# Mutating a nanobody against a 3'-5' exonuclease

The target, a 3'-5' exonuclease from Actinomycetes: MEPTYQLTPRPGMELAADSDFTRHTFVVIDFEGLTPVGRSPVPIEVAAVALVPKDGELQETWRFESLIRPPADVPVTAFDTRQTGITAAMLARAAGPEHVMATLDALLDAPPYRLVAHGAGTEATLIAHQAAHCPALAATPLLDTVRLARTVYPELPRTGWMR

The starting nanobody, numbered sequentially along its chain: EVQLQASGGGFVQPGGSLRLSCAASGSLGIYAQVGWFRQAPGKEREFVSAINLLLVDDSYYADSVKGRFTISRDNSKNTVYLQMNSLRAEDTATYYCAPSRGRSGRAYYDYWGQGTQVTVSS

Here is the predicted structure of the unmutated complex.
């Protein structure tokens, strides 16, 4: 069964009547990353799901998942593996970010888009660092579902909702 | 848009082998997979095999060819191969290769190119 999602509009606004909402494709994106000491974070996994509004629901049109090989000089620690389930051996088999991010970026071929992330700071940072490989992603506005959920449903947990 | 050209077909006796090549006209750097398909006269095009370009040693096979066919890639030549062993009369078809950007639940193969004929007969 394909999942369906309902987004609640900002206070004083009805999302179901907003024609700009119904014309966008929403790409829910999530990264796993490594944060090496003294260096910028690097991605090691990306997942994305594209959703279009149809008949008052969000329906999936495509999804993408891939591991991403980190730079050779960035260690994958035992802690990283316990937290993510991703080992150095798994990452050695993966394509680098230049290929993975470009492949994902090529899926953004029918604008307009909005990116959606849970706690969007990590995703924004990782996309910015990889922008040379994913210019369409880097140019796409990013919505933070934690902020949206807290505006409409203040009782929701602040963190830990997604991987 | 990259174009893939299949080649290496021919006539072969049952039990024989052939290796098909799928050469890309340009970079495969925006594609997630390359797939092989085949079509016999009067039949629908059917999936044969695919290789993941984003993960080494990640390949898929139709049940009818599993154990007999092997898909592989040579990154230095920008070419995907289909090694076909233990060929049977029912493997007779035109074979096509095509790239996919890896959209979930569907393999979007935007360009099919010309195929290469494989004929297995006594």
């Amino acid at each position: 069964m394909e999942p369906t999602y309902q987004l609640t509009p900002r206070p004083g606004m009805e999302l179901a009547a907003d024609s700009d909402f119904t014309r966008h494709t929403f790409v829910v994106i999530d990264f796993e990353g490594l944060t090496p000491v003294g260096r910028s974070p690097v991605p090691i996994e990306v997942a994305a799901v594209a959703l279009v509004p149809k008949d008052g629901e969000l329906q999936e049109t495509w999804r993408f998942e891939s591991l991403i090989r980190p730079p050779a000089d960035v260690p994958v620690t035992a802690f990283d593996t316990r937290q993510t389930g991703i080992t150095a051996a798994m990452l050695a088999r993966a394509a680098g970010p230049e290929h993975v991010m470009a492949t994902l970026d090529a899926l953004l071929d029918a604008p307009p888009y909005r990116l959606v992330a849970h706690g969007a700071g990590t995703e924004a940072t990782l996309i910015a660092h990889q922008a040379a490989h994913c210019p369409a992603l880097a140019a796409t506005p990013l919505l933070d579902t934690v902020r949206l959920a807290r505006t409409v449903y203040p009782e929701l947990p602040r963190t830990g909702w997604m991987r | 848009e990259v174009q893939l050209q299949a080649s290496g077909g021919g006539f072969v006796q049952p039990g024989g082998s052939l290796r098909l090549s799928c050469a890309a006209s340009g970079s495969l750097g925006i594609y997630a997979q390359v797939g092989w398909f085949r079509q016999a006269p009067g039949k629908e095009r059917e999936f044969v095999s695919a290789i993941n370009l984003l993960l080494v040693d990640d390949s898929y096979y139709a049940d009818s060819v599993k154990g007999r066919f092997t898909i592989s890639r040579d990154n230095s030549k920008n070419t995907v191969y289909l090694q076909m062993n233990s060929l049977r009369a029912e493997d007779t078809a035109t074979y096509y290769c095509a790239p996919s950007r890896g959209r979930s639940g569907r393999a979007y193969y935007d360009y099919w190119g010309q195929g290469t004929q494989v004929t297995v007969s006594s």

Every structure and outcome here is a computed prediction rather than a laboratory measurement.

## Step 1: L55D/R101K

The binder's Leu55, in CDR2, rests against the target's Arg93 and Ala94. Arg101, in CDR3, forms a salt bridge with the target's Asp109 and touches Ala106, hydrogen-bonding to its backbone. The variant ranks far worse, so the starting design stays. Asp55 pairs with Arg93 but gives up the packing, while Lys101 keeps only the packing on Ala106. The new salt bridge apparently cannot repay these losses.

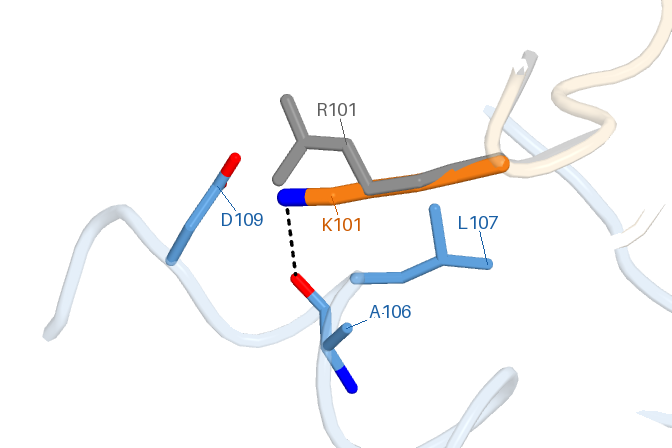
R101K near the target's Ala106, Leu107 and Asp109, with the old side chain gray, the new one orange and target residues blue. Here and below, any dashes link polar atoms that lie close in one sampled model; the text counts only contacts that most of the models share.

## Step 2: G29Y/G105L

The binder's Gly29, in CDR1, grazes the target helix around Glu98 and His99, while Gly105, in CDR3, has no lasting contact. Together the mutations rank far worse and are dropped. No reliable pose emerges, leaving the cause unclear.

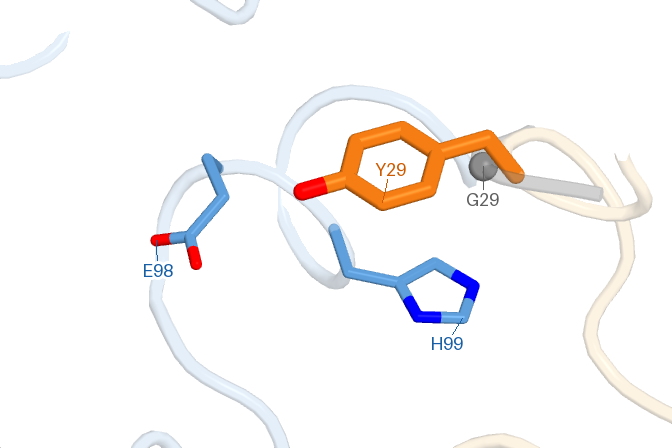
G29Y beside the target's Glu98 and His99.

## Step 3: G29D/L55K

Gly29, at the edge of that helix, and Leu55, against the target's Arg93 and Ala94, both become charged. This is predicted to diminish binding sharply and is discarded. The pose is uncertain, but each new charge could be repelled: Asp29 by the target's Glu98, and Lys55 by Arg93.

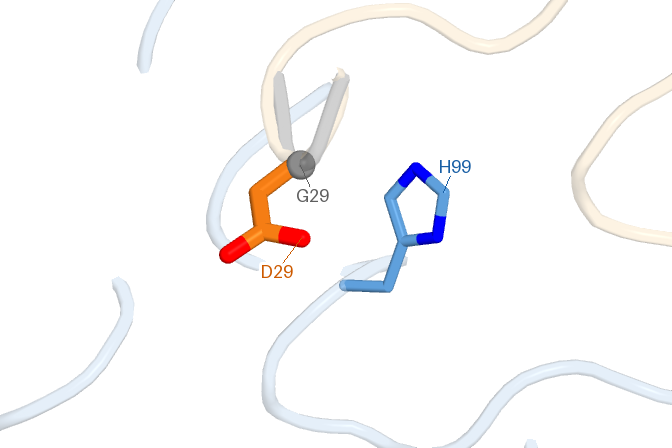
G29D near the target's His99, overlaid on the earlier design's pose.

## Step 4: V56E/R103Y

The binder's Val56 leans on the target's Arg93 and holds it through backbone hydrogen bonds. Arg103 lies against the target's Trp62 and Leu107 and pairs with Asp109. The modelled interaction gets stronger, making this the best design so far.

Glu56 preserves valine's contacts, and Tyr103 moves onto the target's Phe64. An acid near Arg93 and a ring against an aromatic neighbor are both plausible gains, though their effects cannot be separated.

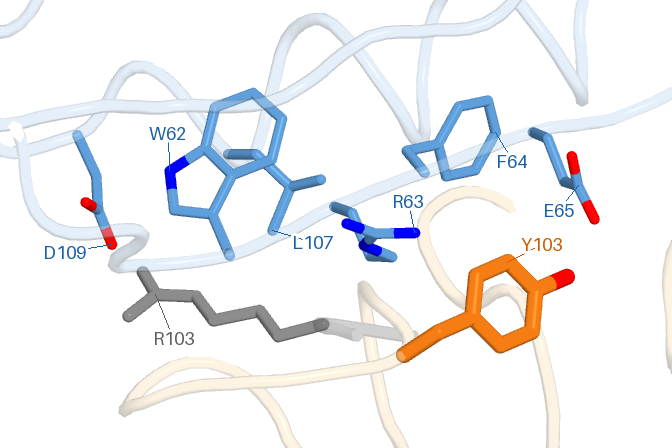
R103Y with the target's Trp62, Phe64, Leu107 and Asp109.

## Step 5: I30L/Y31F

In CDR1, Ile30 sits on the target's Ala102 and Ala106, and Tyr31 makes backbone hydrogen bonds to His99 and Thr103. The pair ranks worse and is not kept. Leu30 packs much as before, but Phe31 loses those bonds, and the binder's Leu28 and Ser104 lose theirs too. Even conservative swaps seem able to shift the fit.

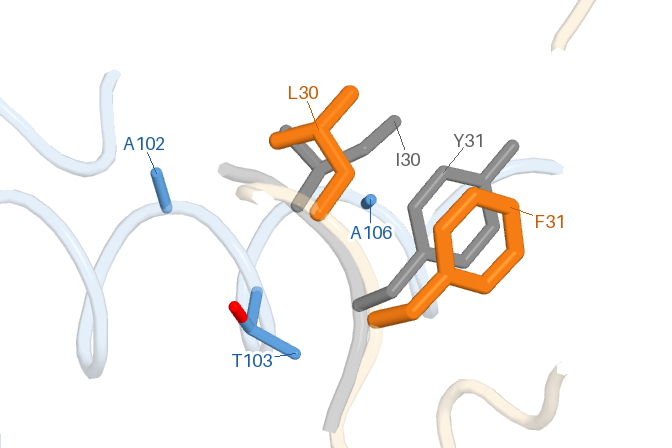
I30L/Y31F against the target's Ala102, Thr103 and Ala106.

## Step 6: G29N/S104G

Gly29 skims the target's helix, while the binder's Ser104 hydrogen-bonds to the target's Glu60 and the backbone of Arg63. The ranking barely moves, and the step 4 design stays. Asn29 adds no real contact and Gly104 lets go, suggesting that serine's bonds are dispensable here.

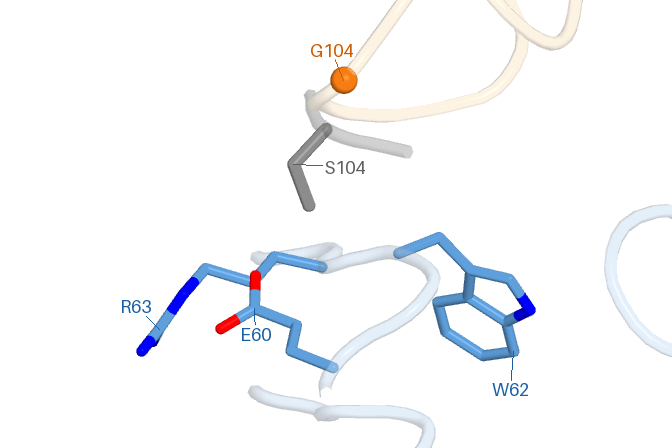
S104G near the target's Glu60, Trp62 and Arg63.

## Step 7: A32S/L53S

The binder's Ala32 lightly touches the target's Phe64 and Thr103, and Leu53 brushes Ala95 and His99. The modelled interaction gets much weaker, so neither serine is kept. There is no dependable pose to explain this, though the nonpolar originals may help support the binder's loops.

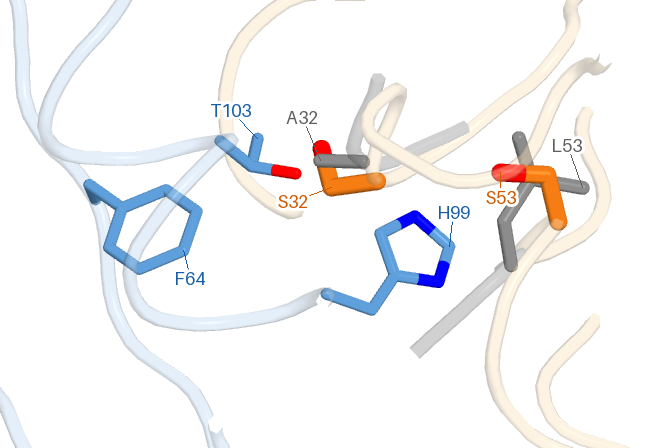
A32S/L53S near the target's Phe64, His99 and Thr103, overlaid on the earlier pose.

## Step 8: Y103R/R106E

The binder's Tyr103 rests on the target's Phe64, and Arg106 shares a backbone hydrogen bond with the target's Thr61. The variant ranks about level and is not adopted. Arg103 returns to Trp62, Leu107 and Asp109, while Glu106 disengages. The recovered salt bridge may offset the lost contacts.

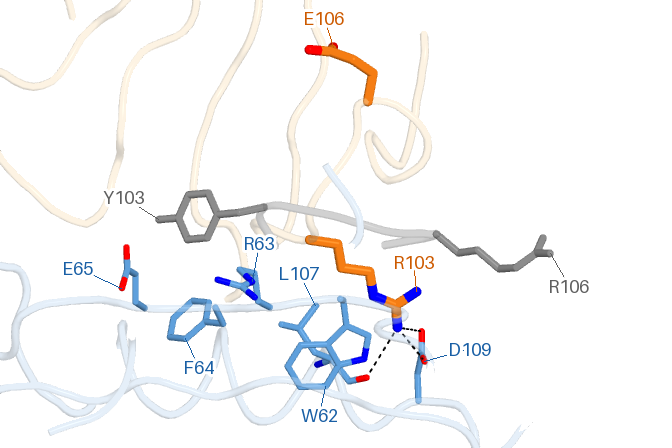
Y103R/R106E with the target's Trp62, Phe64, Leu107 and Asp109.

## Step 9: G29Y/Y108F

Gly29 still only brushes the target's His99, Ala102 and Thr103, and the binder's Tyr108 has no stable contact. These mutations are predicted to boost binding, and both join the best design so far.

Tyr29 lies against His99, hydrogen-bonds to the backbone of Glu98, and uses its own backbone to bind His99 and Thr103. The binder's Leu28 and Tyr31 release His99. Phe108 makes no steady contact, so Tyr29 is the likelier contributor, though neither is tested alone. Step 2 may therefore reflect G105L or the different background.

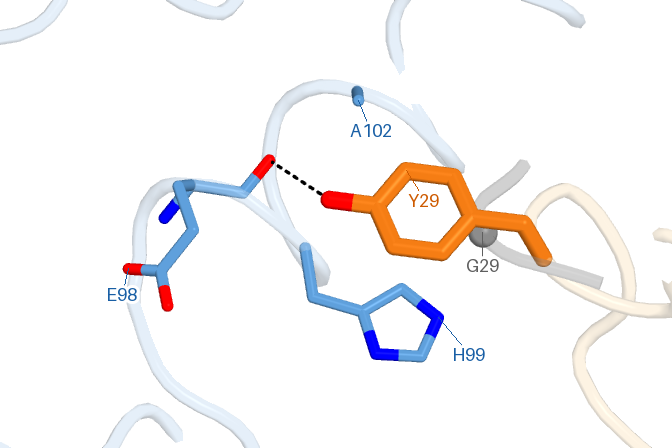
G29Y against the target's Glu98, His99 and Ala102.

## Step 10: L55I/G105L

The binder's Leu55 now touches the target's Leu67 as well as Arg93 and Ala94, and Gly105 just reaches Thr61. The result ranks worse and is set aside. Ile55 keeps the same partners and Leu105 finds none, while the binder's Tyr29 and Ser104 lose their bonds to Glu98 and Glu60. Replacing a flexible glycine may strain CDR3, or isoleucine's branching may fit less well.

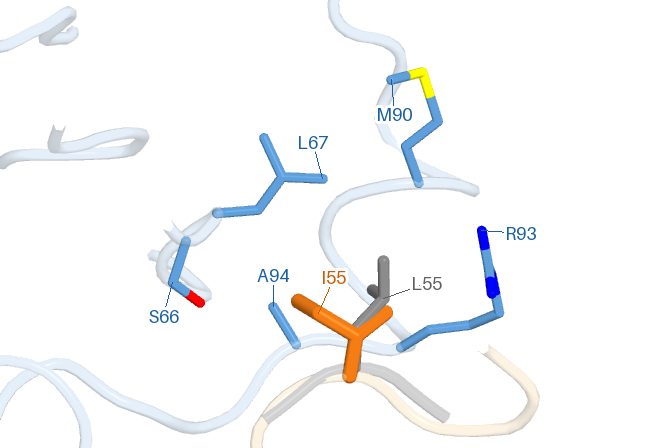
L55I among the target's Leu67, Arg93 and Ala94.

## Step 11: D57S/R101K

The binder's Asp57 is in marginal contact with the target's Arg93. Arg101 packs against the target's Leu107, hydrogen-bonds to the Ala106 backbone and pairs with Asp109. Predicted binding falls steeply, and the step 9 design stands.

Ser57 remains peripheral. Lys101 keeps the packing but, as in step 1, loses the hydrogen bond and salt bridge. Charge alone seems insufficient: arginine's broad guanidinium group can bridge partners that lysine's single amine cannot.

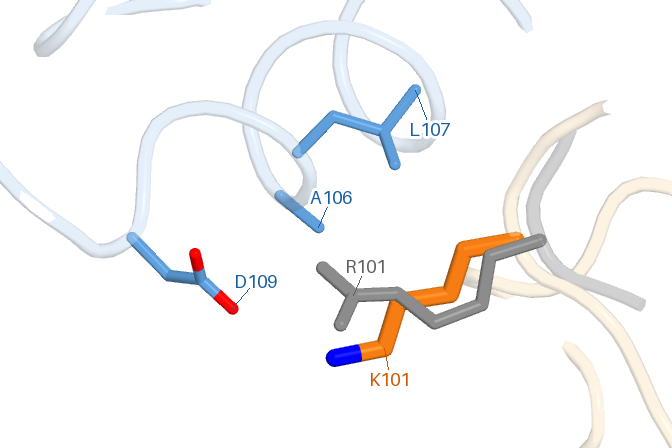
R101K beside the target's Ala106, Leu107 and Asp109.

## Step 12: R101T/G105L

Arg101 engages the target's Ala106, Leu107 and Asp109, while Gly105 sits lightly by Thr61. This variant ranks far worse and is rejected. Its pose is unresolved, but threonine lacks arginine's reach and charge, and Leu105 may compound the problem.

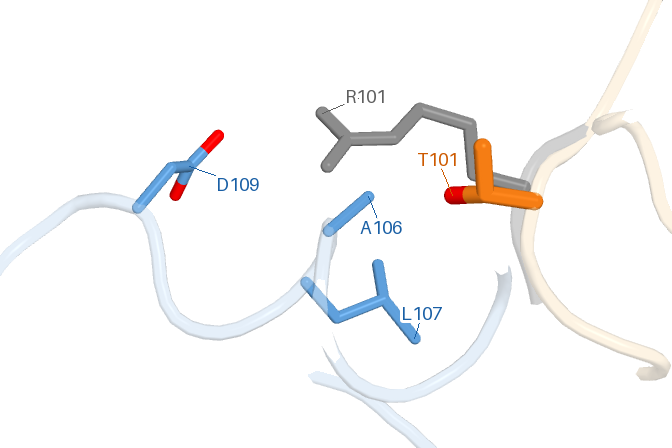
R101T near the target's Ala106, Leu107 and Asp109, overlaid on the earlier pose.

## Step 13: L55W/S104L

The binder's Leu55 nestles among the target's Leu67, Arg93 and Ala94, and Ser104 bonds to Glu60 and Arg63. The modelled interaction weakens greatly, and both mutations are dropped. No trustworthy pose results. Since glycine was tolerated at 104, added bulk at either site seems a likelier cause than the loss of serine's bonds.

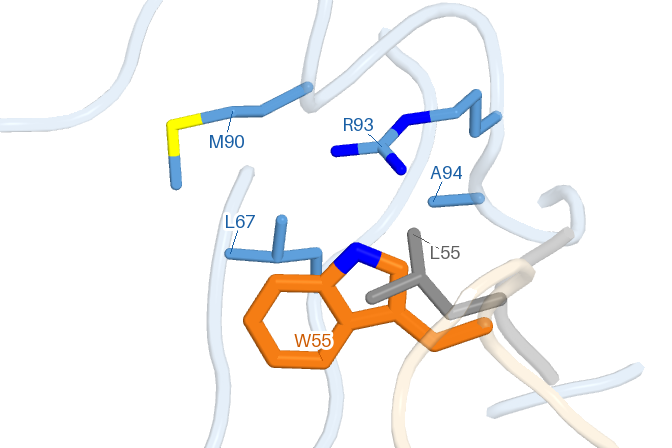
L55W by the target's Leu67, Met90, Arg93 and Ala94.

## Step 14: D57E/Y103Q

Asp57 grazes the target's Arg93. The binder's Tyr103 covers the target's Phe64 and Glu65 and bonds backbone to backbone with Arg63. The pair ranks far worse and is not retained.

Glu57 gains nothing. Gln103 stays on Phe64 and adds hydrogen bonds to the strand's backbone, but stops packing on Glu65, and the binder's Ser104 releases Arg63. Extra hydrogen bonds may be a poor trade for a broad ring, though the contacts hardly explain so large a drop.

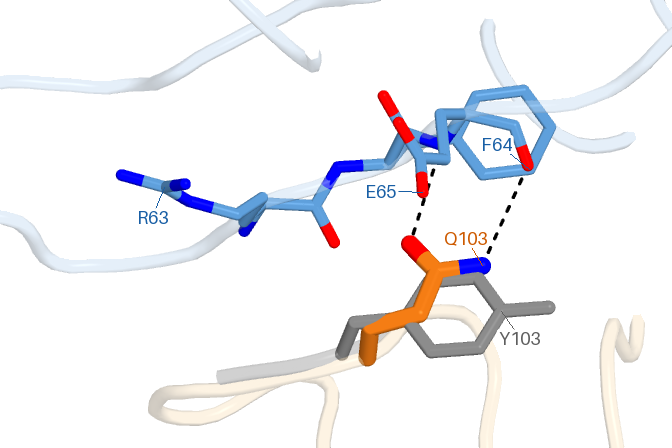
Y103Q along the target's Arg63, Phe64 and Glu65.

## Step 15: Y29R/D57E

The binder's Tyr29 engages the target's Glu98, His99 and Thr103, while Asp57 lies at the fringe near Arg93. The change is predicted to diminish binding greatly and is discarded. The pose is unreliable. Losing the ring on His99 could matter, but D57E also appears in step 14's large drop.

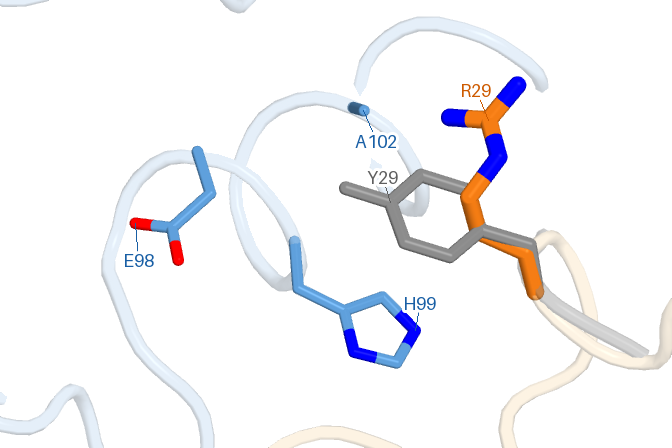
Y29R near the target's Glu98, His99 and Ala102, overlaid on the earlier pose.

## Step 16: Y103R/A107P

Tyr103 lies along the target's strand at Phe64, and the binder's Ala107 touches the target's Trp62. The variant ranks far worse, leaving the step 9 design in place. No convincing pose forms. Arginine was workable at 103 earlier, so suspicion falls on proline, whose rigid backbone could distort CDR3.

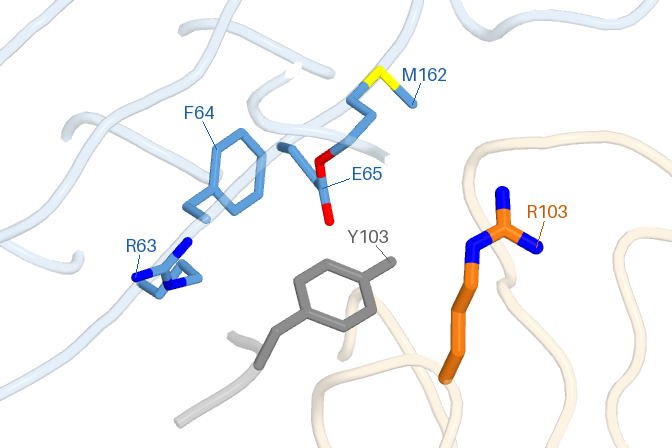
Y103R near the target's Arg63, Phe64 and Glu65, overlaid on the earlier pose.

## Step 17: Y103P/R106K

Tyr103 holds the backbone of the target's Arg63 and packs on Phe64 and Glu65. The binder's Arg106 now touches the target's Trp62, pairs with Asp109 and bonds to the backbones of Thr61 and Leu107. The modelled interaction gets far weaker, and neither mutation is kept.

Pro103, which has no backbone NH to donate, leaves the strand. Lys106 keeps the salt bridge and packs on Trp62 and Leu107, but loses the hydrogen bonds. Both changes probably loosen CDR3.

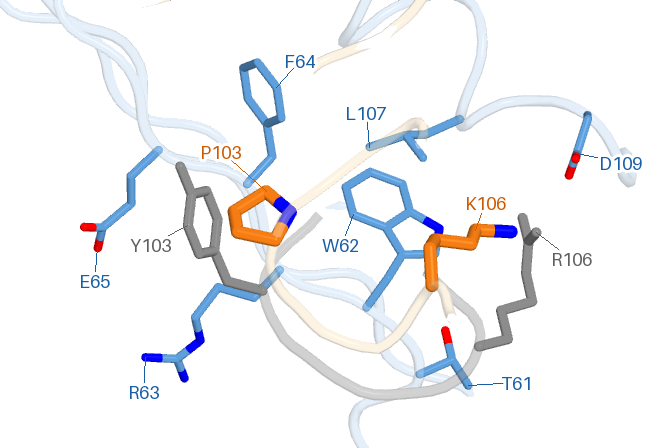
Y103P/R106K with the target's Thr61 to Glu65, Leu107 and Asp109.

## Step 18: Y29T/G102R

The binder's Tyr29 rests on the target's His99, and Gly102 only brushes the target's Arg63. This pair ranks far worse and is dropped. Without a credible pose the reasons are tentative: threonine is too small to replace the ring, and Arg102 brings bulk and like charge toward Arg63.

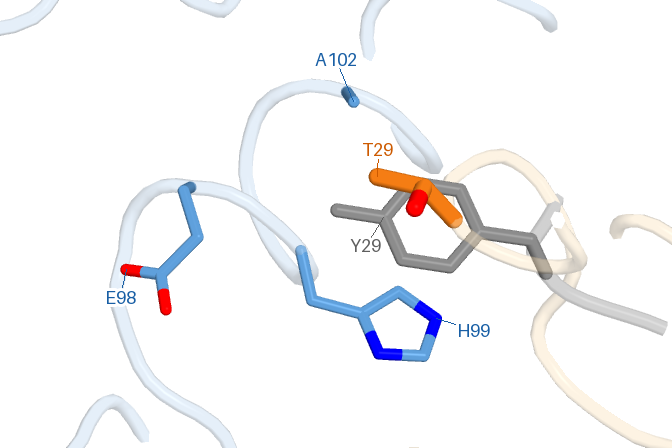
Y29T near the target's Glu98, His99 and Ala102, overlaid on the earlier pose.

## What this target wants from a binder

The best design overall comes from step 9 and carries G29Y/V56E/R103Y/Y108F. It ranks far better than the start, and its interface is predicted with confidence.

Its sequence: EVQLQASGGGFVQPGGSLRLSCAASGSLYIYAQVGWFRQAPGKEREFVSAINLLLEDDSYYADSVKGRFTISRDNSKNTVYLQMNSLRAEDTATYYCAPSRGYSGRAFYDYWGQGTQVTVSS

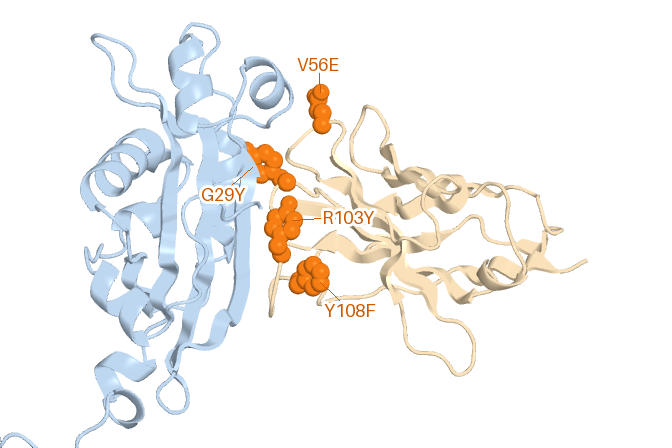
The final complex, with the target pale blue, the binder pale orange and the mutated side chains as orange spheres.

In CDR1, the predictions favor tyrosine at 29 against the target's His99, with Ile30 and Ala32 providing nonpolar contact with the target's Ala106 and Phe64.

In CDR2, they favor leucine at 55, among the target's Leu67, Arg93 and Ala94. The binder's Leu54, never varied, packs between the target's Phe64 and His99, and Glu56 holds Arg93 through its backbone.

In CDR3, they favor arginine at 101 for the target's Asp109 and Ala106 backbone, and tyrosine at 103 along the Phe64 strand, although arginine is workable there in earlier designs. The binder's Arg106 also reaches Asp109, and both it and Ala107 rest on the target's Trp62.

Because mutations come in pairs, the cautions are inferences. The predictions disfavor charge or extra bulk at binder position 55, lysine or threonine at 101, serines at 32 and 53, changes to Asp57, prolines at 103 or 107, and large side chains at 102, 104 or 105.